# Minibinder variants against a DUF2004 protein

The site on this DUF2004 domain-containing protein from Microbacteriaceae posed a mixed chemical problem. It combined many acidic side chains, which are costly to strip of water, with hydrophobic residues and a helix whose glycines leave the backbone exposed. The minibinder met it with two helices and their adjoining loops.

Target sequence: MAIEHDFFGYLGSESDDELYWSESVEVGEQDVDVSLSAPDENDVAEESLDIAAGMIGQLEGLDSDAREAFVGELSTDTSNTIAYFYQSVAELGDEILDDAMSRESGDRQIDFLRSMRLLRVSFLPHNAGDDEPFALFEYSIAPGESDAVLIARFNINADVIGTETAS

Starting binder: QRYNFRRAANRGEFVRLLELAYEDMVALERERLRRPSYSRRSARRNLRIIERFLRFADRHIRRAAQ

Computed backbone of the complex, before any changes:
């Protein structure tokens, strides 16, 4: 069965019960691929779709919130943010990495986090719990040079509830 | 400014948040249109998203008026 939503339009896919939608948007001079997907439309409330649509209207603010959360993790040596920073140093080397960053703050890790590009935002509307990832914001310091990303996980209240690395 | 749509207390408050978000989206598009490097392709893409959001917001406004 296909669902139709005032913002998303038809949400059906080739699979019987899957939901899927995507568009490219601009977020603060960043070209961002935004998607919404769920494996089973029966797990998705209309309210969750309404909230996702509302959050799409605020991507610049959410981008700022994600970056603040990453900065907050710098004080934790075992955080995914710190891991992504040192993984990037190891993969790219200091010369390439420093060329990818603005040098506005004089703190290399802060400048790294501010210089990352937001690549993708993925909405998971079936995840409506306070501890569940409802939206994933994926960042890269060097798109095209590395497949590694740093991810902020937002819940349905638009709170950052965690981070992760992936490649 | 970010709005918490999940915790809107009623349909009227939800609509108010949609109106504020739409105004923010329009303000951002006006700013982008002033950039010399802002392409027609980017403008069509962003306008499409803004139009979808307006349609969505208008539906909720109509429901609140019932």
């Amino acid at each position: 069965m296909a669902i139709e939503h005032d913002f998303f339009g038809y949400l059906g896919s080739e699979s019987d019960d899957e939901l899927y939608w995507s568009e490219s948007v601009e977020v603060g001079e960043q070209d961002v691929d935004v998607s919404l997907s769920a494996p089973d439309e029966n797990d998705v409330a209309e309210e969750s779709l309404d909230i996702a649509a509302g959050m799409i209207g605020q991507l610049e603010g959410l981008d700022s919130d994600a970056r603040e959360a990453f900065v907050g993790e710098l004080s934790t040596d075992t955080s995914n943010t710190i891991a992504y920073f040192y993984q990037s140093v190891a993969e790219l080397g200091d010369e390439i990495l420093d060329d990818a960053m603005s040098r506005e703050s004089g703190d290399r890790q802060i400048d790294f986090l501010r210089s990352m590009r937001l690549l993708r935002v993925s909405f998971l509307p079936h995840n409506a719990g306070d501890d569940e990832p409802f939206a994933l914001f994926e960042y890269s310091i060097a798109p095209g040079e590395s497949d590694a990303v740093l991810i902020a996980r937002f819940n349905i209240n638009a709170d950052v509830i965690g981070t992760e690395t992936a490649s | 400014q970010r709005y918490n749509f999940r915790r809107a207390a009623n349909r009227g408050e939800f609509v108010r948040l949609l109106e504020l978000a739409y105004e923010d989206m329009v303000a951002l598009e006006r700013e982008r249109l002033r950039r010399p490097s802002y392409s027609r392709r980017s403008a069509r893409r962003n306008l499409r998203i803004i139009e979808r959001f307006l349609r969505f917001a208008d539906r909720h406004i109509r429901r609140a008026a019932q």

All structures and changes in binding described here were computed, not measured. Each variant was made from the best design so far, called the template, and compared with it.

## The N-terminal loop and helix 2

The first variant was R6A + H60Y. Binder R6, in the N-terminal loop, lay against target I51, I156 and N157 and formed a salt bridge with D130, while H60 in helix 2 hydrogen-bonded to target D50. With this pair, the prediction was that the binder might well bind more avidly, and the variant became the template. A6 kept the packing without the bridge, and Y60 rested on target D50 without the hydrogen bond. The bridge seemed dispensable, but neither mutation could be credited alone.

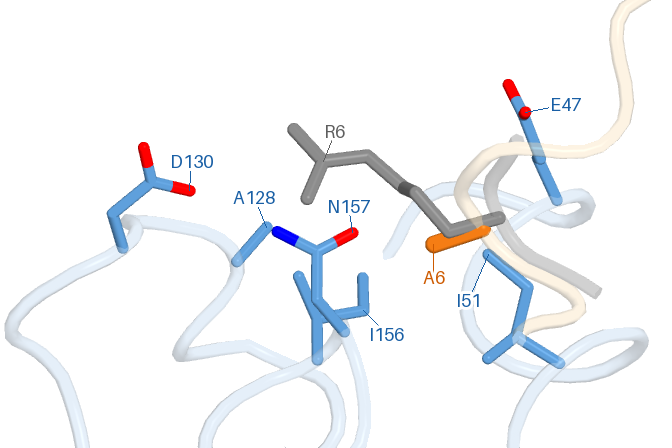
R6A near target I51, D130, I156 and N157, with the old side chain gray, the new one orange and target residues blue. Each close-up shows one of several predicted models, with close polar atoms joined by dashes; the description keeps to bonds found in a majority of the models.

In N4Q + F5N + S42K + F53L, loop residue N4 had hydrogen-bonded to the backbone of target N157, and F5 had covered target I51 and G54. In helix 2, S42 had grazed target E26, and F53 had covered target F7, G54 and G57. Predicted binding showed a large loss relative to the template. Q4 made only faint contact, N5 had no stable partner, and L53 reached only target F7, although K42 paired with target D31. Losing the two rings was a plausible cause, since flat side chains fit well over helical glycines.

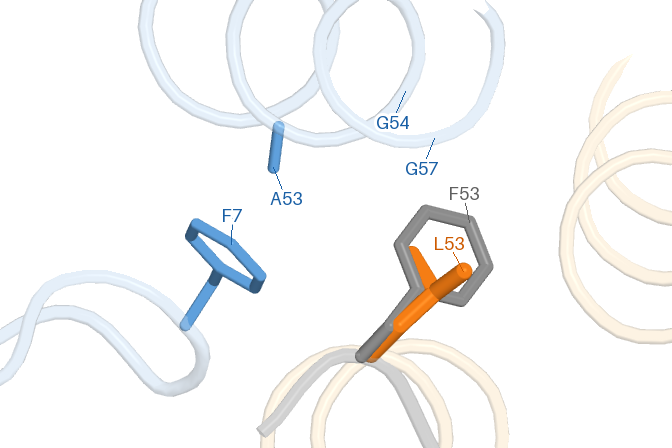
F53L beside target F7, A53, G54 and G57.

R59I replaced a helix 2 arginine that lay against target D6 and formed a salt bridge with it. When it was introduced, computed binding weakened, and the template was kept. I59 still touched D6 but could not pair with its charge. Elsewhere, binder R45 lost a hydrogen bond to target S24, and R63 gained a bridge to target E46. The lost polar contacts may have mattered in this particular template.

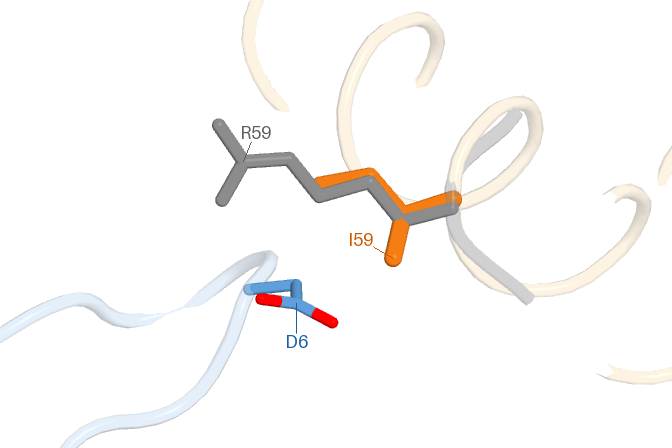
R59I next to target D6.

## Along the two helices

A21Q + R35N changed a helix 1 alanine that brushed target G57 and a loop arginine bridged to target E26 and E29. The binder was expected to bind much as before, so neither mutation was kept. Q21 hydrogen-bonded to the backbone of target G57 and leaned on Q58, while N35 lost the bridges. Gain and loss may have cancelled.

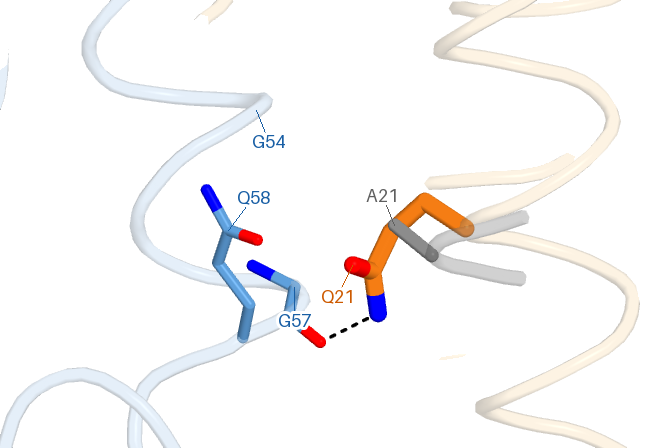
A21Q with target G54, G57 and Q58.

V15A shortened a helix 1 residue that had no lasting contact with the target. The modelled result was a gain in binding, and A15 was carried forward. The alanine had no stable partner either, so the contacts did not explain the gain.

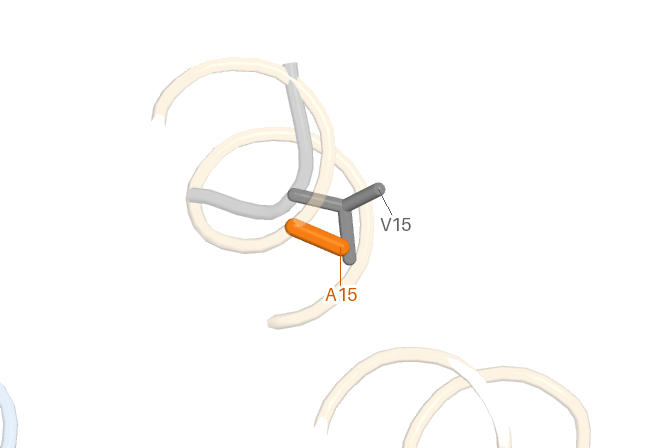
V15A, with no target residue near enough to draw.

R7G + S42A + L54K + R59I altered loop residue R7, which lay on target N157, and three helix 2 residues: S42 skimmed target E26, L54 had no regular partner, and R59 bridged to target D6. Together they improved predicted binding and entered the template. G7 and A42 made only glancing contacts, K54 made no lasting one, and I59 touched target D6 without a bridge. Since R59I alone had been unfavorable, the other mutations or the changed template presumably offset it, in a way the contacts did not reveal.

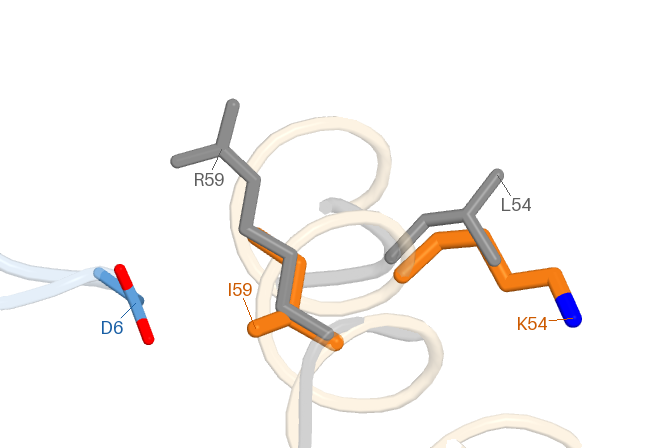
R59I and L54K, shown with target D6.

## Aromatic positions and their neighbors

In Y3R + E31R + R34Q + A57L, only loop residue Y3 had engaged the target, through packing and a backbone hydrogen bond at Q58. The three helical positions had no persistent contacts. The predictions suggested that this binder might well bind as before, and the template stood. R3 bridged to target D65 and R31 to target E60, while Q34 and L57 stayed unengaged. Binder R32 lost its own bridge to E60, so the new pairs may partly have replaced existing interactions.

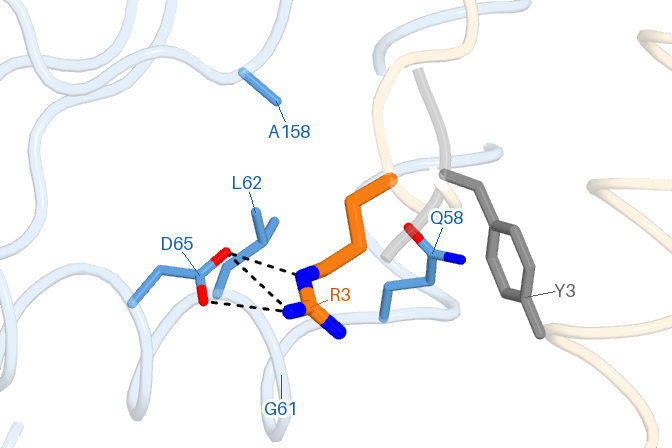
Y3R among target Q58, G61, L62 and D65.

Y3F + F5Y removed a hydroxyl from the loop residue on target Q58 and added one to the ring on target I51 and G54. Computed binding came out level with the template, which was retained. F3 spread toward target G61, L62 and D65 but lost the backbone hydrogen bond. Y5 kept its packing and hydrogen-bonded to target Q58 and the G54 backbone. Position 5 apparently accepted either ring.

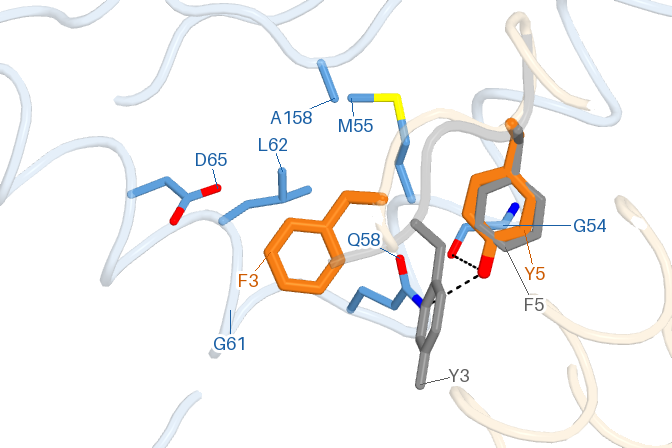
F5Y and Y3F near target G54, M55, Q58, L62 and D65.

F14Y + F56L changed a helix 1 ring on target D50 and I51 and a helix 2 ring nestled among target H5, D6, F7, D50 and A53. With these in place, predicted binding was greatly weakened, and both were dropped. Y14 hydrogen-bonded to the backbone of target D50 but left I51, and L56 retained only target F7. Leucine probably filled the space poorly, though Y14 could have shared the blame.

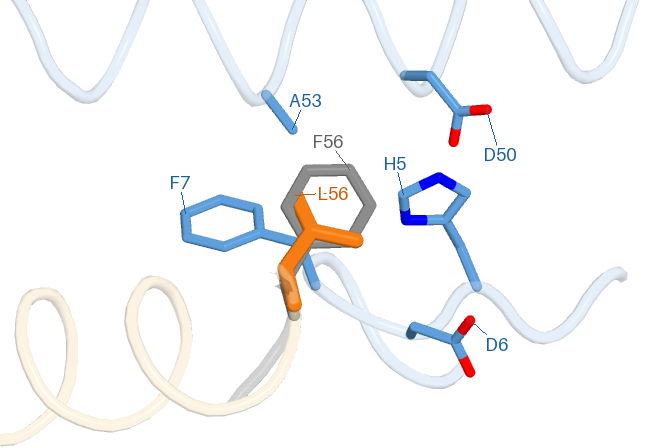
F56L among target H5, D6, F7, D50 and A53.

R2K + Y60H involved two loosely engaged residues, R2 in the loop near target Q58 and D65, and Y60 in helix 2 near target D50. This binder was predicted to bind more avidly and became the template. K2 bridged to target D65 and D159, lay against L62 and hydrogen-bonded to the A158 backbone, while the restored H60 only skirted target D50. The lysine's fit between two carboxylates was the likelier explanation, but it was not tested alone.

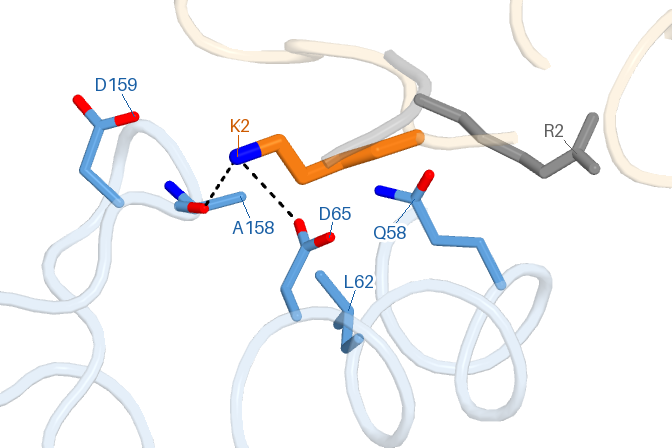
R2K with target L62, D65, A158 and D159.

Next came L18F + Y38M + F56Y + R63H. L18 in helix 1 had grazed target G54, and loop residue Y38 had rested on target E26. In helix 2, F56 had sat by target F7 and A53, and R63 had bridged to target D6. The computed result was a large loss of binding, and the variant was set aside. It could not be placed reliably on the target, so its contacts were unknown. Crowding at position 18 or a buried hydroxyl at 56 remained conjectures.

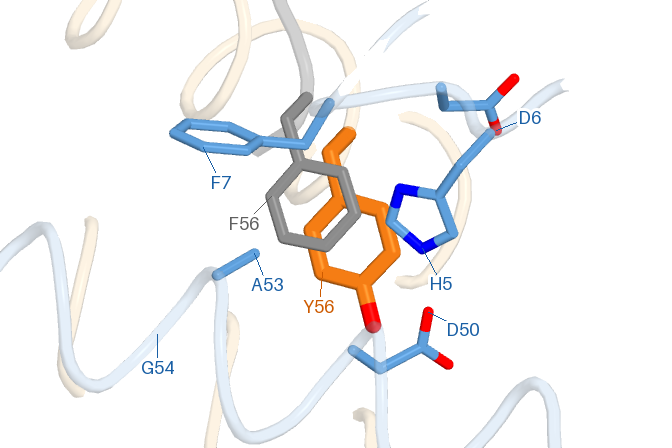
F56Y with target H5, D6, F7, D50, A53 and G54.

## The target strand and the polar rim

N46D + A57R lay in helix 2, where N46 hydrogen-bonded to the backbone of target E26 and A57 had no stable partner. Their introduction left modelled binding essentially unchanged, and they were not kept. D46 held the hydrogen bond despite the nearby like charge, and R57 stayed unengaged. A regained bridge from binder R35 to target E26 may have helped offset the repulsion.

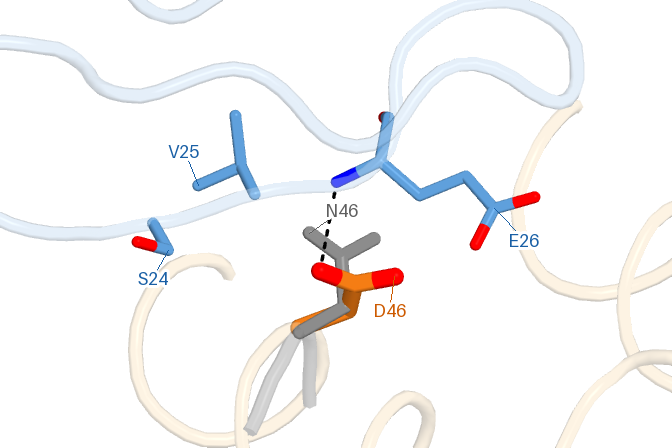
N46D beside target S24, V25 and E26.

Y3M + R63V replaced the loop tyrosine on target Q58 and the helix 2 arginine bridged to target D6. The binder was expected to bind about as well as before, and the template stayed. M3 preserved the backbone hydrogen bond, V63 lost contact, and binder K2 lost its bridge to target D65. Neither replaced side chain appeared essential.

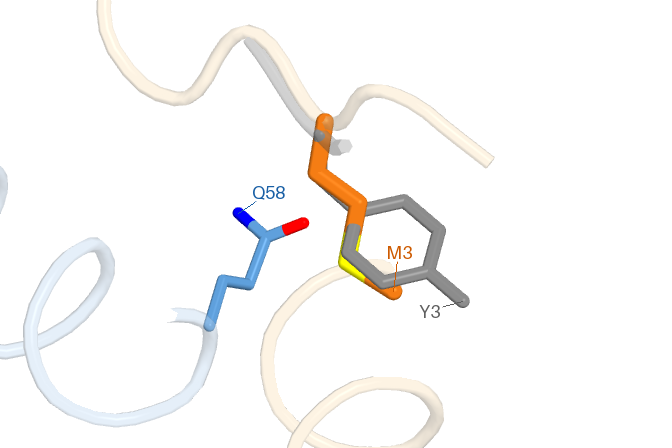
Y3M next to target Q58.

N46T + R63H changed the helix 2 residues that bonded to the backbone of target E26 and paired with target D6. The predicted result was parity, so the template was unchanged. T46 only brushed E26, and H63 found no lasting partner. Both polar contacts probably added little, perhaps because water competed for them.

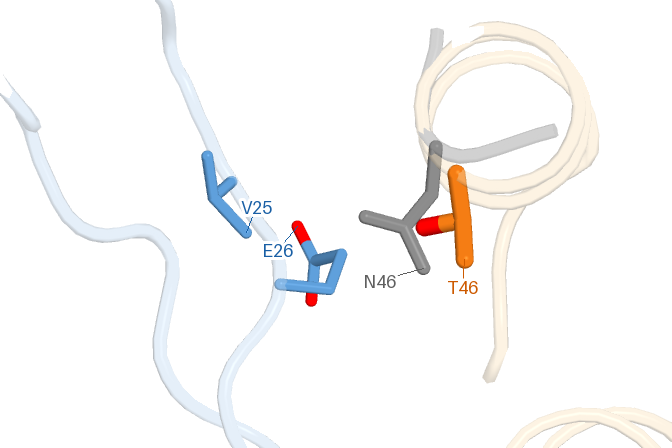
N46T beside target V25 and E26.

A6R returned arginine to the loop position resting on target I51, I156 and N157. This left computed binding essentially unchanged, and alanine was retained. R6 kept the packing and regained the bridge to target D130, while binder F14 lost contact with target I51. The bridge again seemed to bring no net benefit.

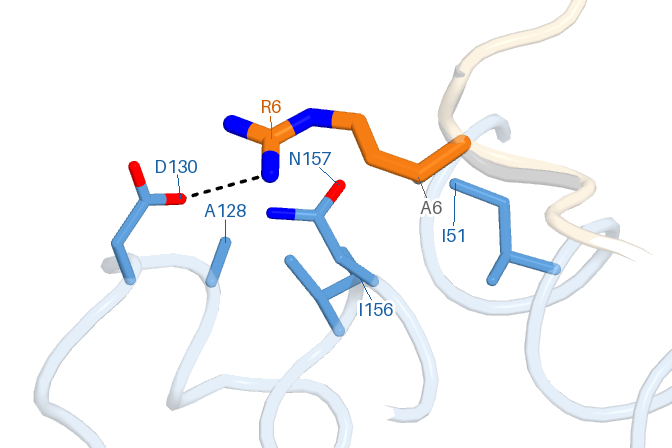
A6R near target I51, D130, I156 and N157.

L28A + H60Q changed a helix 1 leucine lying on target E60 and the helix 2 histidine just reaching target D50. With both, the binder was predicted to bind much as before, and neither was adopted. A28 scarcely reached E60, and Q60 grazed target D6, suggesting that both positions were peripheral.

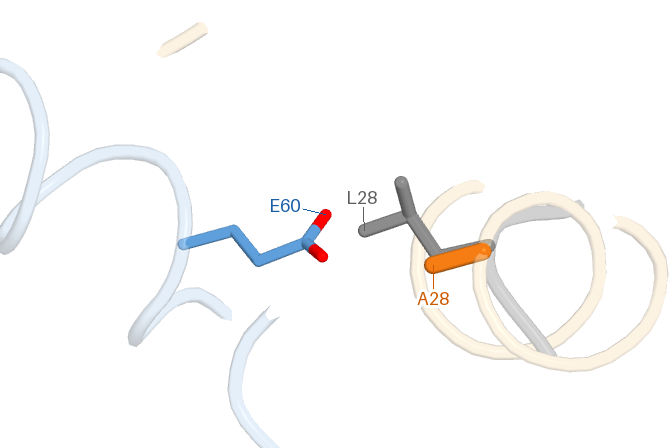
L28A next to target E60.

I59K put a charge on the helix 2 residue lying against target D6. Modelled binding was on a par with the template, which kept I59. K59 maintained the packing and formed a salt bridge with D6, so charge pairing here apparently offered little in this background.

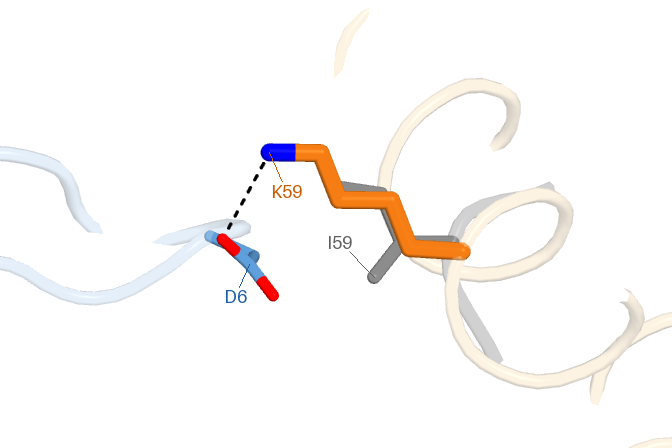
I59K next to target D6.

## The interface as a whole

The best design was the template established by R2K + Y60H. It differed from the start by R2K + R6A + R7G + V15A + S42A + L54K + R59I, ranked far above it in predicted binding, and had a confidently modelled interface.

Final binder: QKYNFAGAANRGEFARLLELAYEDMVALERERLRRPSYSRRAARRNLRIIERFKRFADIHIRRAAQ

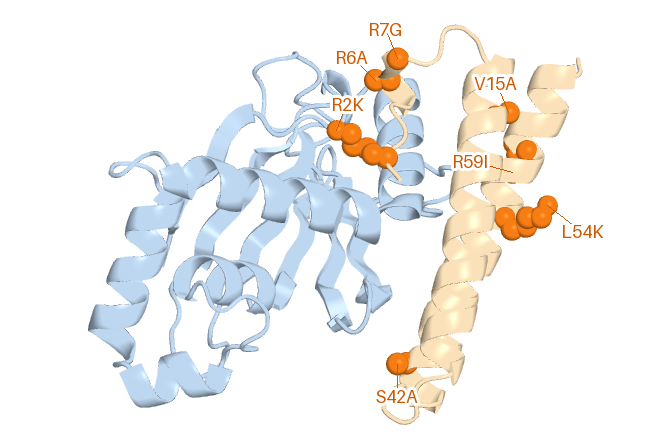
The final complex, with the target pale blue, the binder pale orange and side chains that differ from the start as orange spheres.

The predictions favored an aromatic core: binder F5 and F53 over the target helix around G54, F56 between target F7 and A53, and F14 on target D50 and I51. Tyrosine was tolerated at position 5, and alanine sufficed at 6. Around this core, the favored design placed K2 between target D65 and D159. It also retained R45, R48 and R52, never varied, against target D31, E23 and the F7 and F8 backbone, respectively.

Binder positions 3, 28, 46, 60 and 63 tolerated substitution, and extra salt bridges did not reliably improve predicted binding. Every large predicted loss involved replacing F53 or F56, always alongside other mutations. The predictions therefore favored keeping both phenylalanines, a ring at 5 and lysine at 2, and avoiding smaller or more polar side chains at 53 and 56.